The target is endoribonuclease YbeY from the Patescibacteria group: MSTISISHTIRNPWDTAGFEEIVRHILGPRYSVSIVLIGDTVAKKLNKQYRNKTSPANILTFPLTKNEAEIFLNVAGIKREAHRFGFTPSQHGRFLLIHGCLHLKGHTHGSTMERAEERALKKFAIR

The starting design is a 65-residue minibinder: MSKKEEGLEIVKELAEKYGVSEDDVFKNKNPPVSIVNLMERIVEKGASEEDLDILVSILELFLKN

Modelled complex:
Amino acid sequence: MSTISISHTIRNPWDTAGFEEIVRHILGPRYSVSIVLIGDTVAKKLNKQYRNKTSPANILTFPLTKNEAEIFLNVAGIKREAHRFGFTPSQHGRFLLIHGCLHLKGHTHGSTMERAEERALKKFAIR
Amino acid sequence: MSKKEEGLEIVKELAEKYGVSEDDVFKNKNPPVSIVNLMERIVEKGASEEDLDILVSILELFLKN
Repeated sequence: MSTISISHTIRNPWDTAGFEEIVRHILGPRYSVSIVLIGDTVAKKLNKQYRNKTSPANILTFPLTKNEAEIFLNVAGIKREAHRFGFTPSQHGRFLLIHGCLHLKGHTHGSTMERAEERALKKFAIR
Repeated sequence: MSKKEEGLEIVKELAEKYGVSEDDVFKNKNPPVSIVNLMERIVEKGASEEDLDILVSILELFLKN
């Protein structure tokens, strides 16, 4: 059986409502994901080592197998960026998770990715 | 011991160095999550860049892809 785990390594963890639904909808029932909410300093260390410049800031996605991944979300960065997108912090967190899942599914950058993100936002992030 | 087991022993040593309970770090029983959890906890305690780099190196053993 596949698993979705959500871990909070920071003291005041984020509202993760809807994260499991997003993962299941985009990646399907057989995909296992560990989602870890981290802070700025840890994100900086990981970004230095692993960051793909075409990914949004504040999310790191590590595919492990065909149906397994680790995802790290920088909550402090999400809080700072949310207003630039017209989102609450919770909406921005869901937007980044949608992006990460679409990337894992194999969507590419450009208008195709943007359209998929918009559709998913209407379904999950605004609610 | 395997390299992964040696890495986890170093994680335990760093937890002790910074006064972080092993139970708190390894609660999840997922080594990548445990390593990141320790990183977050020791950042709050003023961890050196070297100790954080060691933890990133150990994390790499578990995230090989």

The site on YbeY combines a helix bearing Thr41, Val42, Lys45, Leu46, Gln49 and Tyr50 with strand residues such as Ile38, Phe62, Leu64 and Phe72, and the loop residues Thr9 and Arg11. The binder meets it mainly through helices 3 and 4. All structures and binding effects described here come from computational prediction, not laboratory measurement. Each trial mutates the best binder so far, called the baseline.

Trial 1 makes Asp53→Gly in helix 4, where the aspartate forms a salt bridge with target Lys45. Computationally, the mutant binds far less favorably than the baseline and is discarded. No reliable pose emerges. Glycine probably costs both the charge pairing and some helix stability.

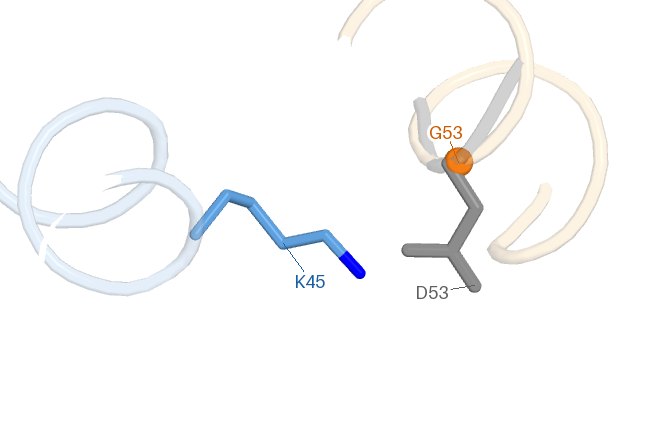
Asp53→Gly overlaid on the baseline pose near target Lys45, with the old side chain gray, the new residue orange and target residues blue. Throughout, dashed lines are the polar contacts of just the one model drawn; some don't hold up in repeat predictions, and the text doesn't count them.

Trial 2 combines Glu49→Gln and Asp53→Lys, replacing both acidic partners of target Lys45. Modeling suggests that the binder loses affinity, so the baseline stands. The variant's placement is uncertain. Putting a positive charge where acids met a lysine is a plausible cause, although the penalty is smaller than with glycine, perhaps because lysine better preserves the helix.

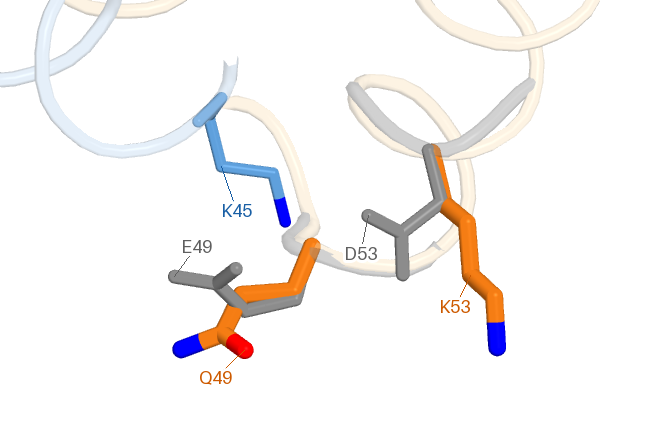
Glu49→Gln and Asp53→Lys overlaid on the baseline pose beside target Lys45.

Trial 3 makes Leu61→Ile at a helix 4 position without persistent target contact. The mutant is expected to bind far less avidly and is dropped. It cannot be placed with confidence, and contacts offer no explanation. A β-branched side chain may disturb the binder's own packing.

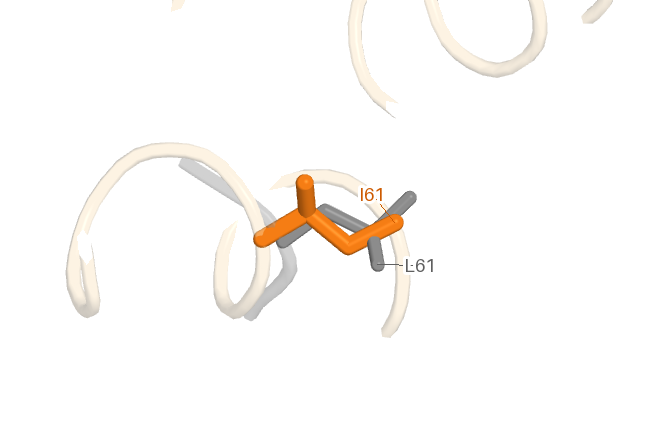
Leu61→Ile, with no target residue near enough to draw.

Trial 4 makes Val33→Ser in helix 3, where valine grazes target Ser7, Thr9, Ser34, Val36 and Glu70. Computed binding compares unfavorably with the baseline, so valine stays. The bound arrangement is unresolved, but serine may give up useful nonpolar cover over the target's strands.

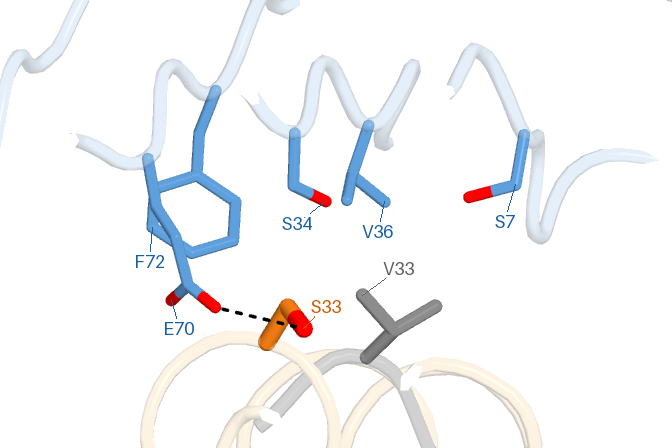
Val33→Ser among target Ser7, Ser34, Val36, Glu70 and Phe72.

Trial 5 pairs Met39→Phe with Val43→Phe in helix 3. The methionine rests against target Val42 and Lys45, and the valine against Thr41. Modeling suggests a large loss of affinity, and neither mutation is kept. No dependable pose results. The rigid rings may crowd the target helix, though their separate effects are unknown.

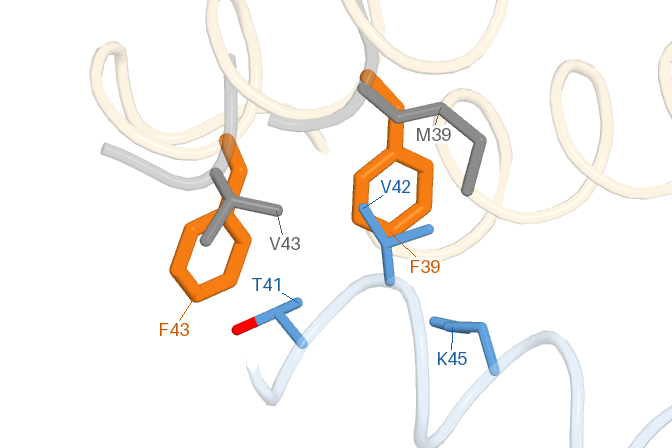
Met39→Phe and Val43→Phe facing target Thr41, Val42 and Lys45.

Trial 6 makes Val36→Ala in helix 3, where valine contacts target Thr9 and Phe72. The mutant is predicted to bind more avidly and becomes the baseline. Alanine only brushes the target, but binder Val33, Arg41 and Leu59 now settle against target Ser7, Arg11 and Leu46, respectively. Binder Glu40 leaves target Ile38, and Glu60 loses its hydrogen bond to target Gln49. The smaller side chain may let the helices seat better overall.

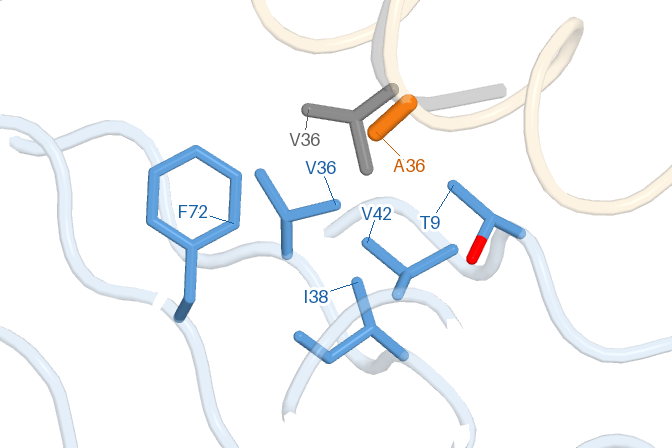
Binder Val36→Ala with target Thr9, Val36, Ile38, Val42 and Phe72.

Trial 7 makes Asn37→Ile in helix 3, where asparagine lies against target Thr9. Computationally, the mutant binds comparably to the baseline, which is retained. Isoleucine keeps that contact, while binder Asn28 loses its hydrogen bond to target Ser7. Any benefit of added nonpolar surface may be offset by that loss.

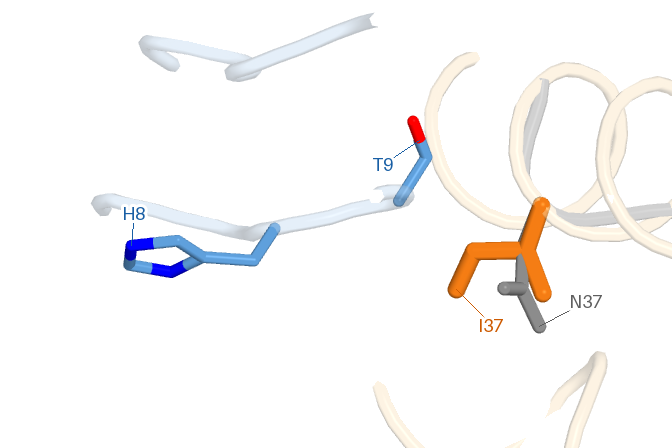
Asn37→Ile beside target His8 and Thr9.

Trial 8 makes Asn65→Asp at the binder's C terminus, which contacts target Leu64. Modeling suggests that affinity falls, so asparagine remains. Aspartate scarcely reaches Leu64, probably because a charged side chain favors water over a hydrophobic neighbor.

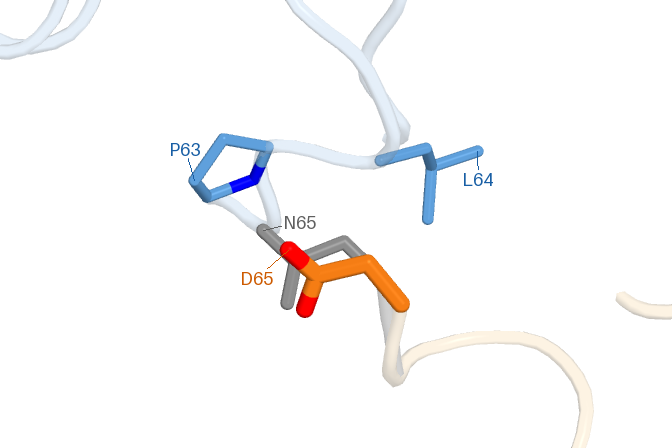
Asn65→Asp near target Pro63 and Leu64.

Trial 9 makes Glu49→Asp, shortening a helix 4 side chain that pairs with target Lys45. The mutant is expected to bind far more avidly and becomes the baseline. The salt bridge persists, and binder Leu59 gains contact with target Phe72. A shorter acid may draw helix 4 into a better position, though the contacts only partly explain so large a gain.

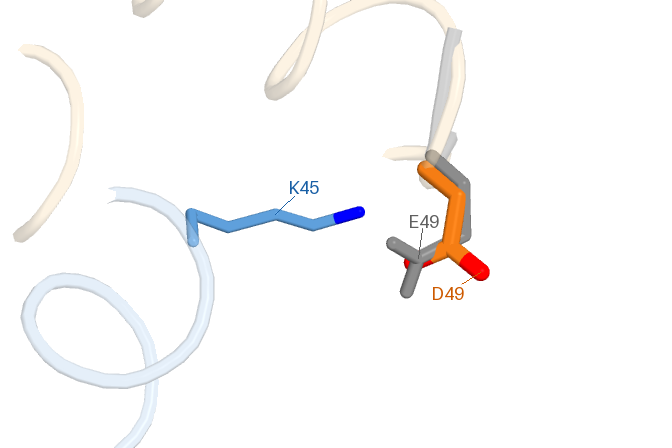
Glu49→Asp beside target Lys45.

Trial 10 makes Val56→Thr in helix 4, where valine touches target Lys45 and Gln49. Computed binding is about the same, and the baseline is unchanged. Threonine keeps only the Lys45 contact. Binder Val33 gains target Val36 while binder Leu59 leaves target Phe72, shifts that may roughly cancel.

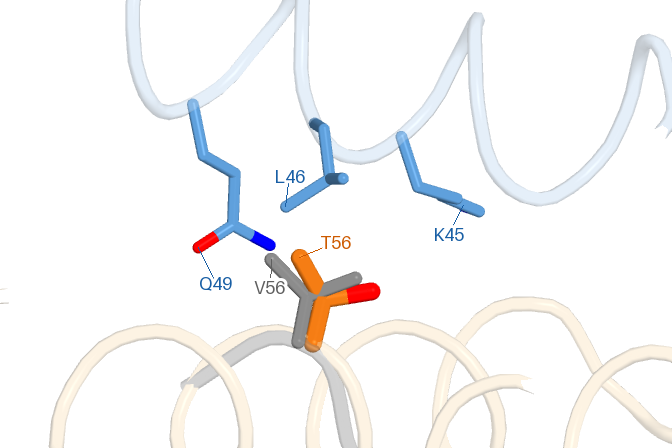
Val56→Thr with target Lys45, Leu46 and Gln49.

Trial 11 combines Ala36→Ile and Val43→Ala. Ala36 lightly touches target Thr9, Val36, Ile38 and Phe72, while binder Val43 rests on Thr41. Modeling suggests a steep drop in affinity, and the pair is rejected. Ile36 presses against target Thr9, Ile38, Val42 and Phe72, and Ala43 still meets Thr41, but binder Leu59 loses Phe72. Bulk at position 36 may prop the surfaces apart, consistent with trial 6, although Ala43 could share the blame.

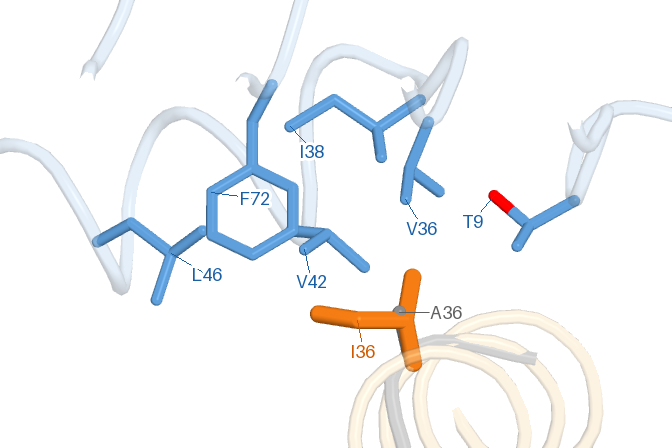
Binder Ala36→Ile among target Thr9, Val36, Ile38, Val42, Leu46 and Phe72.

Trial 12 pairs Glu44→Trp in helix 3 with Leu59→Asp in helix 4. The glutamate forms a salt bridge with target Arg11, and the leucine covers target Leu46 and Phe72. The mutant is predicted to bind far less avidly and is set aside. Its position on the target is unclear. Losing the salt bridge or placing a charge on a hydrophobic patch could each be costly.

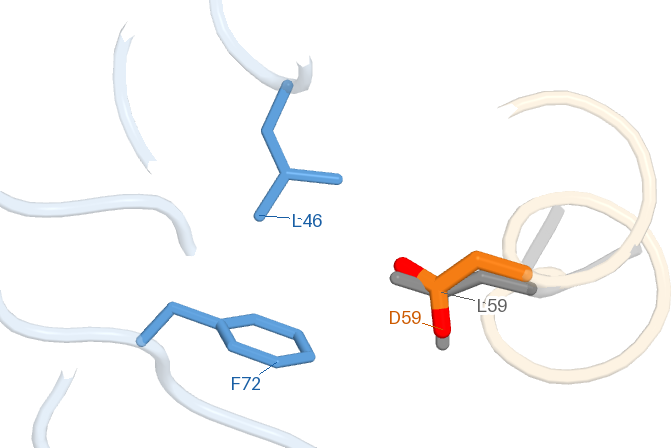
Leu59→Asp overlaid on the baseline pose near target Leu46 and Phe72.

Trial 13 combines Glu44→Gln, at the partner of target Arg11, with Glu60→Asn, at a helix 4 contact with target Gln49. Computationally, binding is much less favorable, and both glutamates stay. Asn60 hydrogen-bonds to target Tyr50. Gln44 touches Arg11 without a salt bridge, and binder Arg41 loses its hold on target Thr9 and Arg11. The acid at position 44 may help the neighboring arginines tolerate each other, but its effect is not isolated.

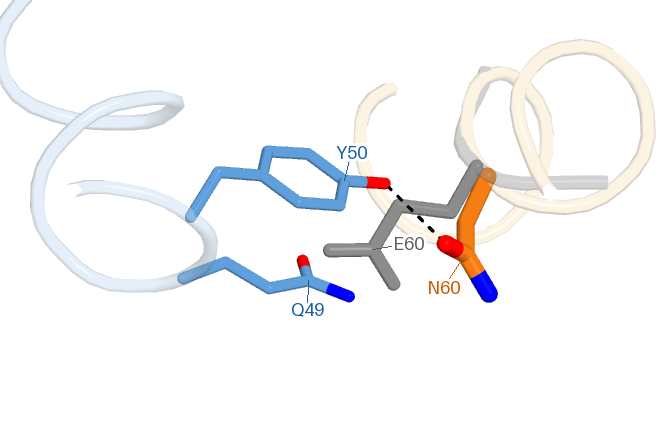
Glu60→Asn with target Gln49 and Tyr50.

Trial 14 makes Met39→Ile and Arg41→Glu in helix 3. The methionine contacts target Val42 and Lys45, while the arginine lies against target Arg11 and hydrogen-bonds to the Thr9 backbone. Modeling suggests a large affinity loss, so the baseline holds. Ile39 retains only Val42, Glu41 merely grazes target Ile10, and helix 4 loses some packing. Reach and hydrogen bonding may matter more here than relieving like-charge repulsion, though either mutation could be responsible.

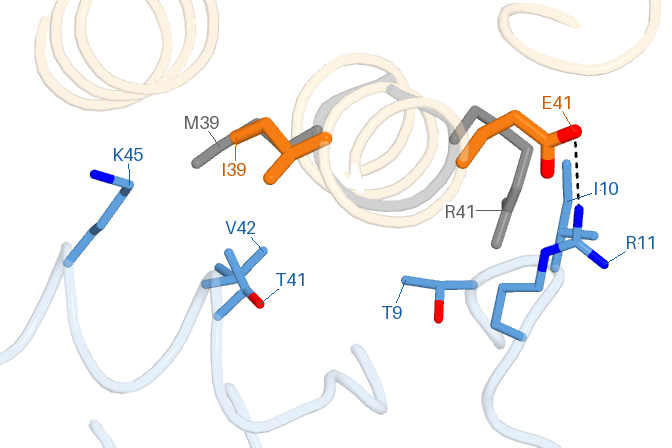
Met39→Ile and Arg41→Glu with target Thr9, Ile10, Arg11, Thr41, Val42 and Lys45.

Trial 15 applies Asn37→Ile to the current baseline, where asparagine only skims target Thr9. The mutant is expected to bind less avidly and is not kept. Isoleucine engages Thr9, but binder Asn28 again loses its hydrogen bond to target Ser7, and binder Leu59 leaves target Phe72. That last contact arrived with Asp49, which may explain why the same mutation is neutral in trial 7.

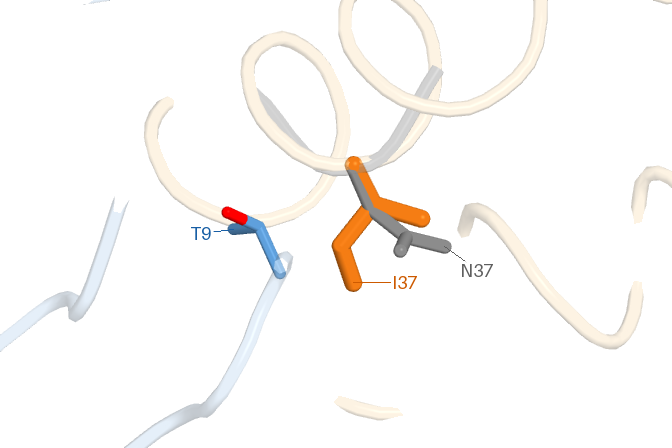
Asn37→Ile beside target Thr9.

Trial 16 pairs Leu14→Phe, at a helix 1 position without stable target contact, with Glu60→Leu, where glutamate touches target Gln49. Computationally, the mutant binds more favorably and becomes the baseline. Leu60 contacts target Leu46, Gln49 and Phe62, while Phe14 stays out of the interface. Binder Asp53 adds packing against target Lys45 and a backbone hydrogen bond to Gln49, although binder Leu59 loses Phe72. Better hydrophobic coverage is a likely reason, but Phe14 may also contribute through the fold.

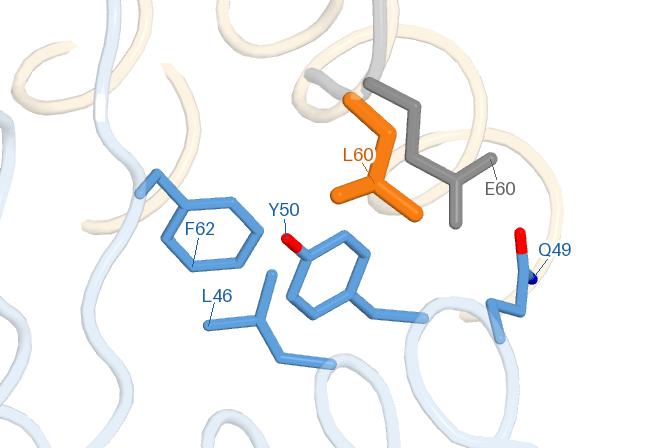
Glu60→Leu with target Leu46, Gln49, Tyr50 and Phe62.

The best design carries Leu14→Phe, Val36→Ala, Glu49→Asp and Glu60→Leu. It has a confidently modeled interface and is predicted to bind far better than the start.

Its sequence is: MSKKEEGLEIVKEFAEKYGVSEDDVFKNKNPPVSIANLMERIVEKGASDEDLDILVSILLLFLKN

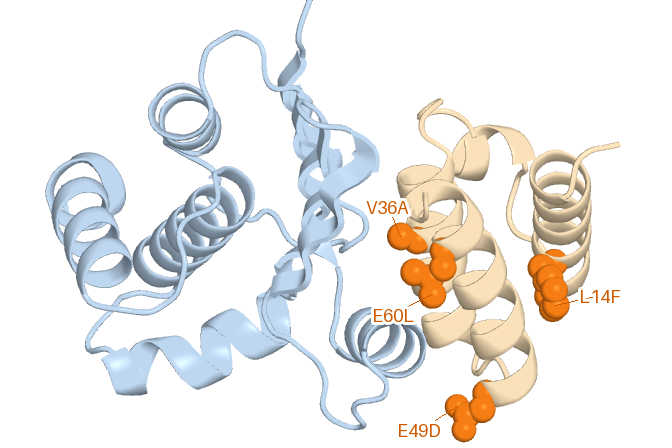
The final complex, with the target pale blue, the binder pale orange and side chains that differ from the start as orange spheres.

Against this target, the predictions favor acids facing its basic residues: aspartates at binder positions 49 and 53 for Lys45, and probably glutamate at 44 for Arg11. They favor aliphatic side chains at 59, 60 and 63 over the target patch of Leu46, Phe62, Leu64 and Phe72, while position 56 accepts valine or threonine. On helix 3 they favor a small alanine at 36 and valine at 33. Binder Met39, Arg41 and Val43 also appear worth keeping, though that evidence, as for positions 44, 59 and 60, comes from paired mutations. The predictions argue against glycine at 53, added bulk at 36, aromatic rings at 39 and 43 together, and acids at 59 or 65 beside hydrophobic target residues. They also favor keeping Leu61, where even a conservative change outside the interface carries a large computed cost.